Designing a minibinder against a FAS1 domain-containing protein from Pomacea canaliculata

The site on this FAS1 domain-containing protein from Pomacea canaliculata is a largely helical surface where nonpolar side chains lie among polar and charged ones. Covering it means displacing water, which pays off only if the binder fits the greasy parts closely and leaves the polar groups with partners or access to solvent.

Target sequence: MLPPGGAIPKVLSEVPDLSILLSVVKAAGMTDQLSAVGPFTLFAPTNHAFHSLPAGELSQLFKNTTRLREVLSHHIAKGTTYSAGLQPQMTIPVLNGALSLVNEGSMVNINNASSIIFADLNASNGVIHLIDSVLFLTQ

Starting binder, 77 residues: SNMSEEREELKEYIKELVEELEKDPEFAEVVERARELIKEGEENGEMENDIGLDNMLGMLMAMIASRYEVVEKRRRQ

Here is the predicted structure of the unmutated complex.
């Protein structure tokens, strides 16, 4: 269940394509939470995912750590959801809201907005799936 | 060619962020540090490097959030 290699923030620090996400975690004050026993599943936007945000939206996130925490909490589920356990359609509860996931075999979409581009990156307290867009709460 | 356009867009994000911060005197030290980072990045080629630009944005996010917490504590007092 908890493989060696360090907790989620340690694993993030070792993946260059997740450097912006690690900064977000630190800025939101959630490093200790993601280092807890878990298990957690983190849907991790890549650096490219952050670049695709509208410029005004990214700048406003920098200036509001409450919103930053709300957005980040939308990416974190309790429990371990490996890619092999994904159903063709499922809802995953997250710390802030829920994600709608559609698994088409070769492609896994979340909220009809983001795709898992690399799955099952292990941490000692959970699993990380890299995604290609930042997830926002839907109405 | 799309990579070059994305780099220019990220450079504009960074400039826009610095301009927004400059409007608030509480962030003046962050603005000064940000301008130093941009100048250093131009001099060492990091502004032409996707990884370098990503790292710069991450550092700016950390500095802004850290400063915001100091400002919020003062407002609550």
């Amino acid at each position: 269940m908890l493989p060696p290699g360090g907790a989620i923030p340690k694993v993030l620090s070792e993946v260059p394509d997740l450097s912006i996400l690690l900064s977000v975690v630190k800025a939101a004050g959630m490093t200790d939470q993601l280092s807890a026993v878990g298990p957690f599943t983190l849907f991790a936007p890549t650096n490219h995912a952050f670049h695709s945000l509208p410029a005004g939206e990214l700048s406003q996130l920098f200036k509001n750590t409450t919103r930053l925490r709300e957005v980040l909490s939308h990416h974190i589920a309790k429990g371990t959801t490996y890619s092999a356990g994904l159903q063709p359609q499922m809802t995953i509860p997250v710390l802030n809201g829920a994600l709608s996931l559609v698994n088409e075999g070769s492609m896994v979409n979340i909220n009809n907005a983001s795709s898992i581009i690399f799955a099952d990156l292990n941490a000692s307290n959970g699993v990380i799936h890299l995604i290609d867009s930042v997830l926002f709460l839907t109405q | 060619s799309n990579m070059s356009e994305e780099r220019e867009e990220l450079k504009e994000y960074i400039k826009e962020l610095v301009e927004e911060l400059e409007k608030d005197p509480e962030f003046a030290e962050v603005v000064e540090r940000a301008r130093e980072l941009i100048k250093e990045g131009e001099e060492n080629g990091e502004m032409e490097n996707d990884i370098g630009l990503d790292n710069m944005l991450g550092m700016l996010m950390a500095m802004i959030a850290s400063r915001y917490e100091v400002v919020e504590k003062r407002r609550r007092q």

Every structure and every verdict on binding here comes from calculation, and none from measurement. Each round mutates the best binder so far, the incumbent, and is judged against it. The starting design is the first incumbent, and it cannot be placed on the target with confidence.

1. Y13H is predicted to be deleterious. It exchanges a large phenolic ring in the binder's first helix for a smaller, more polar imidazole. Neither version has a reliable pose, so there are no contacts to explain the difference, and the starting design stays.

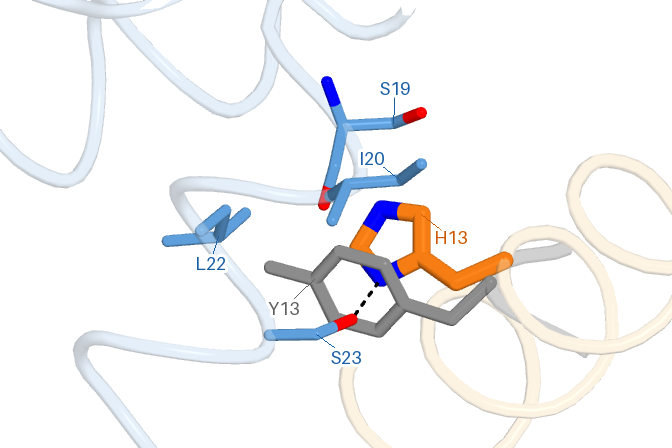
Y13H near target Ser19, Ile20, Leu22 and Ser23, with the old binder laid onto the new pose; in the close-ups the old side chain is gray, the new one orange and target residues blue. Only one of the repeated predictions is pictured each time, with dashes for its possible hydrogen bonds; the description keeps to bonds found in a majority of the models.

2. L10Y+Y13E+L17W is disfavored by the calculation. It puts two bulky aromatics and a carboxylate along one face of the first helix. The binding mode remains uncertain, and no single mutation can be blamed.

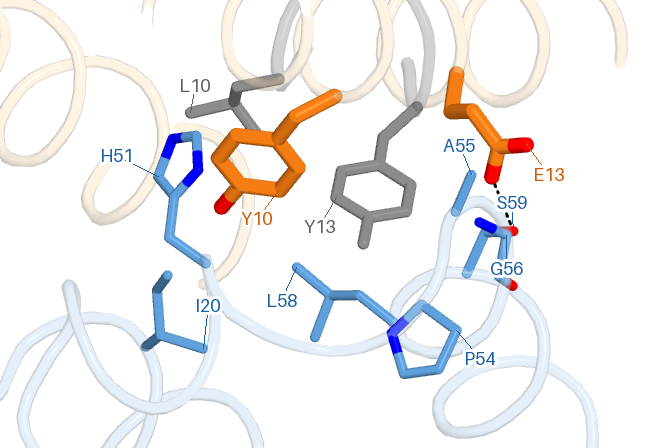
Y13E and L10Y with target Ile20, His51, Pro54, Ala55, Gly56, Leu58 and Ser59.

3. Y13L+M61F is predicted to bind better and becomes the incumbent. A well-defined complex now appears. Binder Leu13 rests against target His51, Ala55 and Leu58, while Phe61, in the binder's third helix, meets target Ile20, Leu58 and Phe62. Two helices thus converge on target Leu58 with purely nonpolar side chains. Burying this patch plausibly fixes the pose, though this round cannot divide the credit.

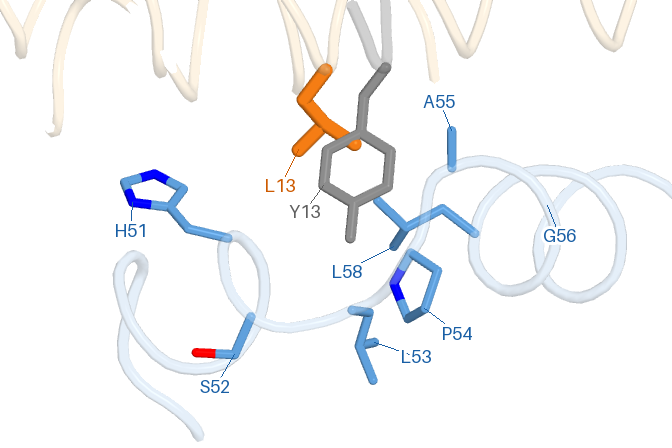
Y13L with target His51, Ser52, Leu53, Pro54, Ala55, Gly56 and Leu58.

4. The calculation favors L10I, and it is carried forward. Both isomers lie against target His51 from the first helix, and binder Leu21 actually loses its contact with target Lys63. The branching of isoleucine may suit the histidine ring better, but the contacts alone do not explain the gain.

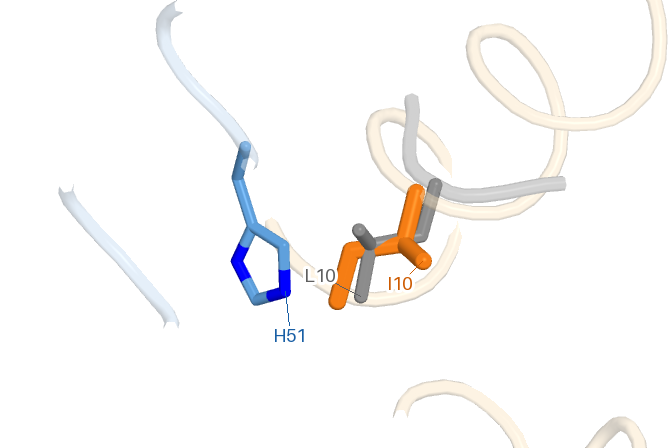
L10I beside target His51.

5. L13I+E20Y+L57I is predicted to bind much worse. In the incumbent, binder Leu13 covers target His51, Ala55 and Leu58, binder Glu20 lies along target Ala55 and Gly56, and binder Leu57, in the third helix, touches target Ile20. The variant has no dependable pose. Branching closer to the backbone at 13 or 57 could spoil the fit, as could a large ring at 20, and these possibilities are not separated.

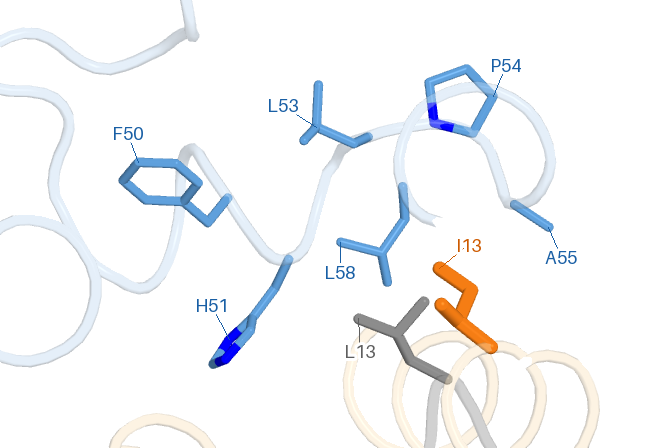
L13I with target Phe50, His51, Leu53, Pro54, Ala55 and Leu58.

6. I10T+L57F is strongly disfavored by the calculation. Threonine puts a smaller, hydroxyl-bearing side chain where binder Ile10 met target His51, and phenylalanine puts a rigid ring where binder Leu57 met target Ile20. Confidence in the complex is lost, and either mutation could be responsible.

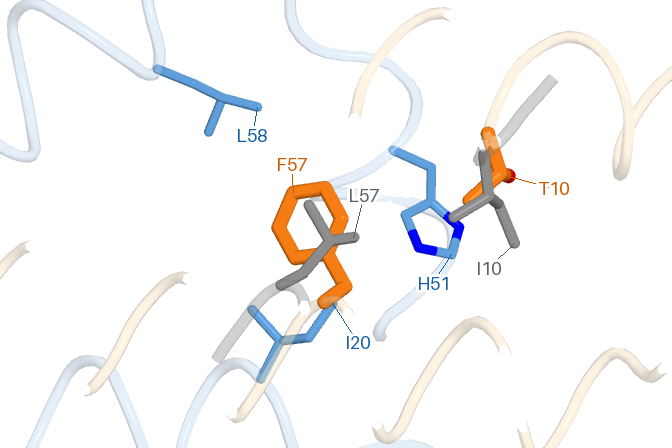
L57F and I10T with target Ile20, His51 and Leu58.

7. E69M is predicted to be neutral, so Glu69 is retained. This glutamate in the binder's third helix hydrogen-bonds to target Thr65, and methionine makes a van der Waals contact with the same residue. Threonine offers both a hydroxyl and a methyl group, which may be why the two chemistries come out about even.

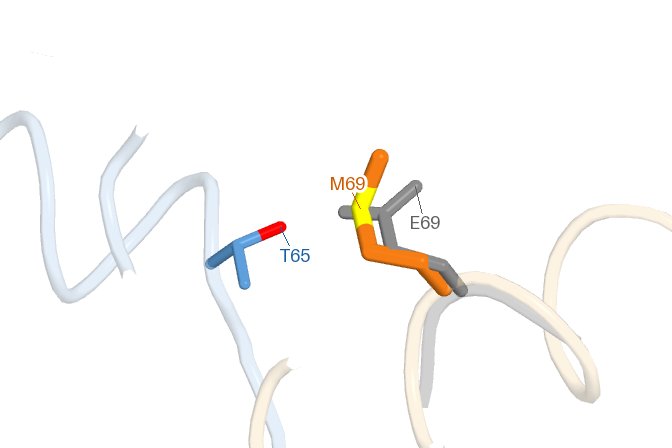
E69M beside target Thr65.

8. A62M is predicted to be beneficial and joins the incumbent. The alanine in the binder's third helix has no persistent contact with the target, whereas methionine reaches target Ser23 and Lys26. Binder Ala65 also gains a contact with target Ala27, although binder Leu17 loses one with target Leu58. A long, flexible side chain probably helps by covering unused surface, which could include the aliphatic stem of the lysine.

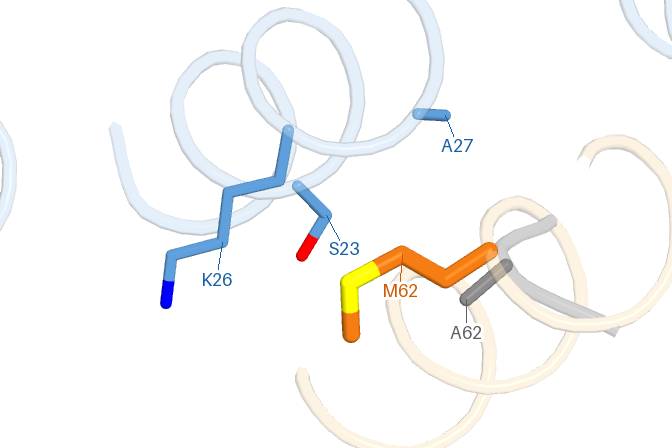
A62M with target Ser23, Lys26 and Ala27.

9. With F61M, the design is predicted to bind far worse. Restoring the original methionine removes the ring that sat among target Ile20, Leu58 and Phe62, and the pose becomes unreliable even with binder Leu13 in place. This isolates Phe61 as important to the incumbent. Methionine is also nonpolar, so the breadth and rigidity of the ring probably matter here.

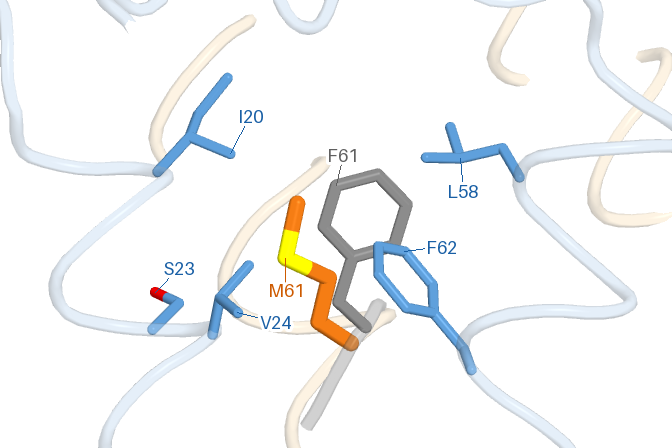
F61M with target Ile20, Ser23, Val24, Leu58 and Phe62.

10. F27H+E69L is predicted to be severely deleterious. Phe27, in a binder loop, lies against target Lys63, and binder Glu69 both touches and hydrogen-bonds to target Thr65. The variant cannot be placed with any certainty. The tolerance for methionine at 69 casts some suspicion on the smaller, more polar ring at 27, but leucine is not methionine and neither mutation is tested alone.

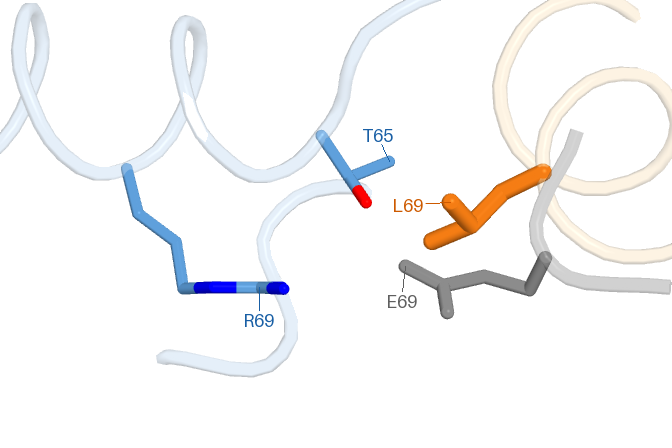
E69L with target Thr65 and Arg69, the variant laid onto the earlier design's pose.

11. The calculation heavily disfavors L57Y. The leucine's contact with target Ile20 gives way to an ill-defined complex. Tyrosine brings both extra bulk and a hydroxyl to an aliphatic contact, and either could be hard to accommodate. The result suggests that the ring at 57 may have contributed in round 6 as well.

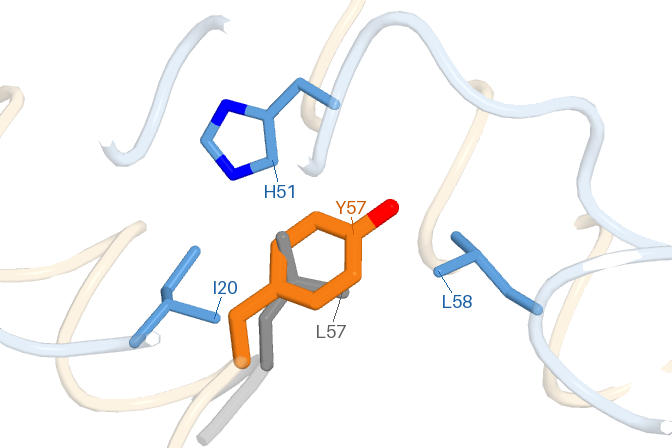
L57Y with target Ile20, His51 and Leu58.

12. F61Y is predicted to bind much worse. The ring still meets target Ile20, Leu58 and Phe62. Elsewhere, binder Leu57 loses target Ile20, and binder Leu21 regains target Lys63. The only chemical addition is a hydroxyl, which is likely costly to bury among hydrocarbon side chains and may nudge the third helix out of position. Touching the same residues does not guarantee an equally good fit.

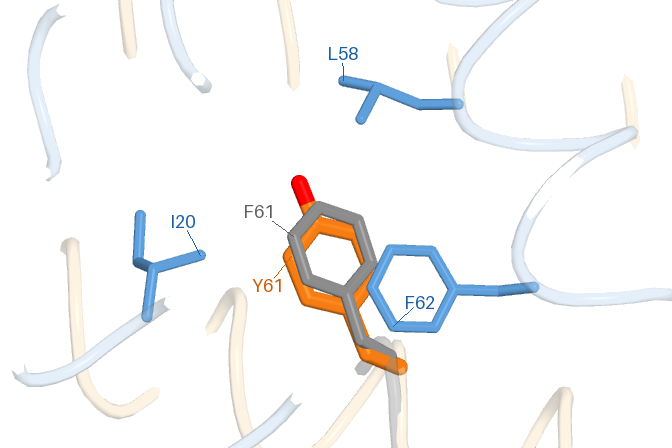
F61Y with target Ile20, Leu58 and Phe62.

13. G58A+F61M is predicted to be highly deleterious. Binder Gly58 only grazes target Ser23, and alanine adds a methyl group there, while position 61 again gives up its ring. No trustworthy pose remains. Since F61M does this by itself, all we learn about Ala58 is that it does not rescue the methionine.

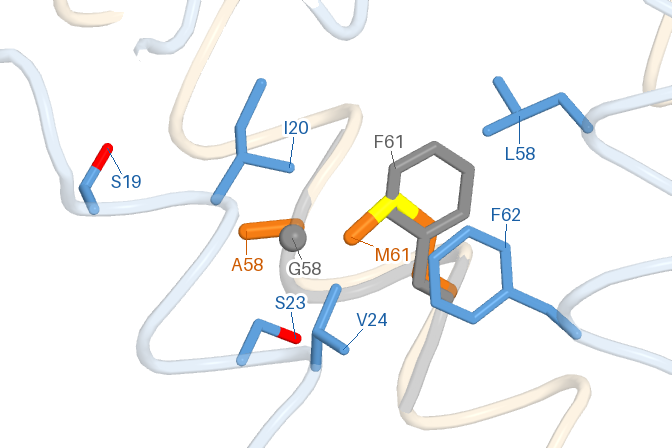
F61M and G58A with target Ser19, Ile20, Ser23, Val24, Leu58 and Phe62.

14. L17F+F61I is disfavored by the calculation. In the first helix, binder Leu17 touches target Ser59, and phenylalanine extends this to target Leu58 and Phe62. Binder Ile61 keeps target Phe62 and picks up Val24, but lets go of Ile20 and Leu58.

The rest of the interface adjusts. Binder Leu21 and Asp24 reach target Lys63, and binder Tyr68 hydrogen-bonds to target Asn64. Binder Glu6 loses its hydrogen bond to target His51, and binder Glu69 its packing against target Thr65. The new ring at 17 may partly replace the one lost at 61, which would explain a milder penalty than with F61M, but the incumbent stands.

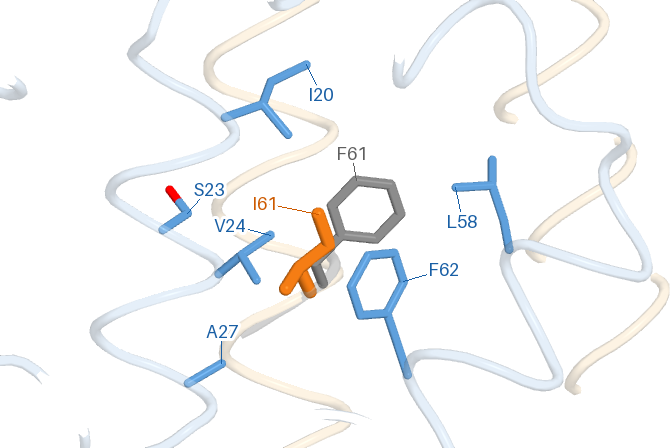
F61I with target Ile20, Ser23, Val24, Ala27, Leu58 and Phe62.

15. L57Q is predicted to bind far worse. Glutamine is not much larger than leucine, but it presents an amide to target Ile20, and the pose is no longer secure. Taken with L57Y, this suggests that position 57 needs a nonpolar side chain, probably of about leucine's size and shape.

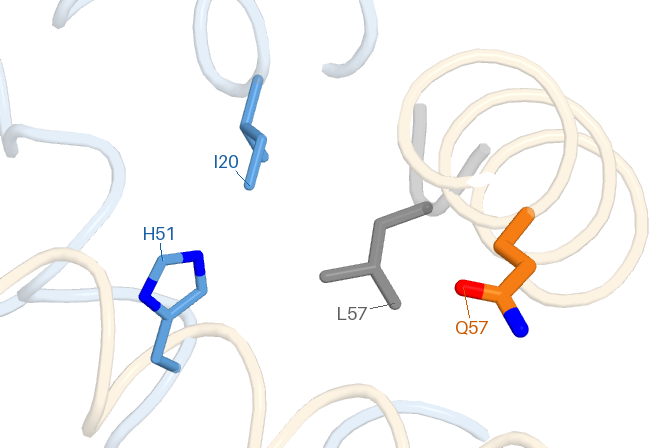
L57Q with target Ile20 and His51, the variant laid onto the earlier design's pose.

16. E6P is predicted to be deleterious. Glu6, near the start of the binder's first helix, hydrogen-bonds to target His48 and His51, while proline makes no lasting contact. Losing the carboxylate is a likely cause, although proline also lacks a backbone NH and may disturb the helix.

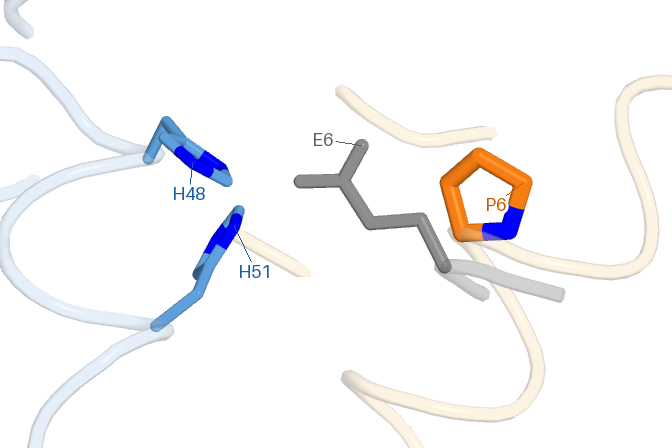
E6P with target His48 and His51.

17. F27Y+I51A+Y68G is favored by the calculation and becomes the incumbent. Binder Tyr27 keeps the loop's contact with target Lys63. Position 51, in the binder's third helix, has no steady target contact as either residue. Further along that helix, Tyr68 lay against target Lys63, Asn64 and Thr65, whereas glycine just brushes Lys63. Binder Met62 now reaches target Ala27, and binder Glu6 loses its hydrogen bond to target His51.

Removing the bulky Tyr68 may let the helix settle differently. However, the contacts give no clear account of the gain, and none of the three mutations can be credited individually.

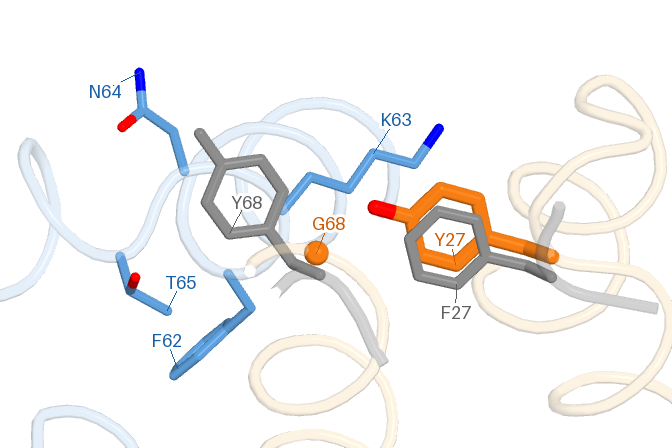
Y68G and F27Y with target Phe62, Lys63, Asn64 and Thr65.

The best design overall is the one from round 17, carrying L10I+Y13L+F27Y+I51A+M61F+A62M+Y68G. It has a confidently modelled interface and is predicted to bind far better than the starting design.

Final binder: SNMSEEREEIKELIKELVEELEKDPEYAEVVERARELIKEGEENGEMENDAGLDNMLGMLFMMIASRGEVVEKRRRQ

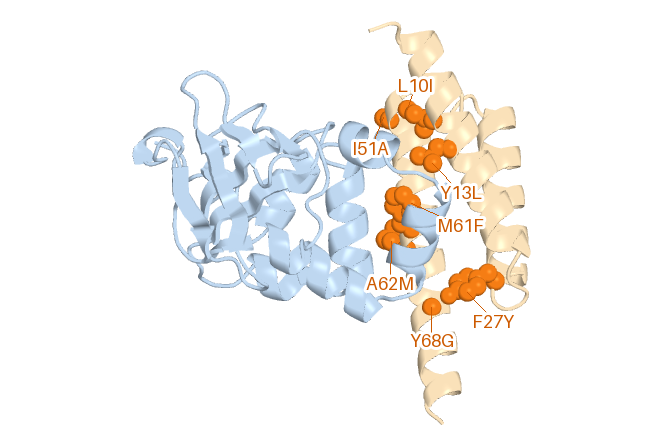
The whole final complex, with the target pale blue, the binder pale orange and the side chains that differ from the start as orange spheres.

The predictions favor a closely fitted nonpolar center over target Ile20, Leu58 and Phe62. The clearest preferences are for phenylalanine at binder position 61 and leucine at 57. Binder Leu13 covers target His51, Ala55 and Leu58, though its contribution is never isolated. Beside the center, isoleucine is favored over leucine at binder position 10, against target His51, and methionine over alanine at 62, along target Ser23, Lys26 and Ala27.

Polar contacts surround this center in the final model. Binder Glu6 hydrogen-bonds to target His48, and binder Asp54 to target Asn47 and His51. Binder Asp24 forms a salt bridge with target Lys63, which binder Tyr27 and Ile64 also touch, and binder Glu69 pairs with target Arg69. Acidic side chains suit these partners, but Asp24 and Asp54 are untested, and methionine does about as well at 69 in an earlier incumbent. A large side chain at 68 appears dispensable, at least alongside F27Y+I51A.

The calculations argue against tyrosine or glutamine at binder position 57, methionine or tyrosine at 61, and proline at 6. Above all, they favor keeping hydroxyls and amides out of the nonpolar center while preserving its shape.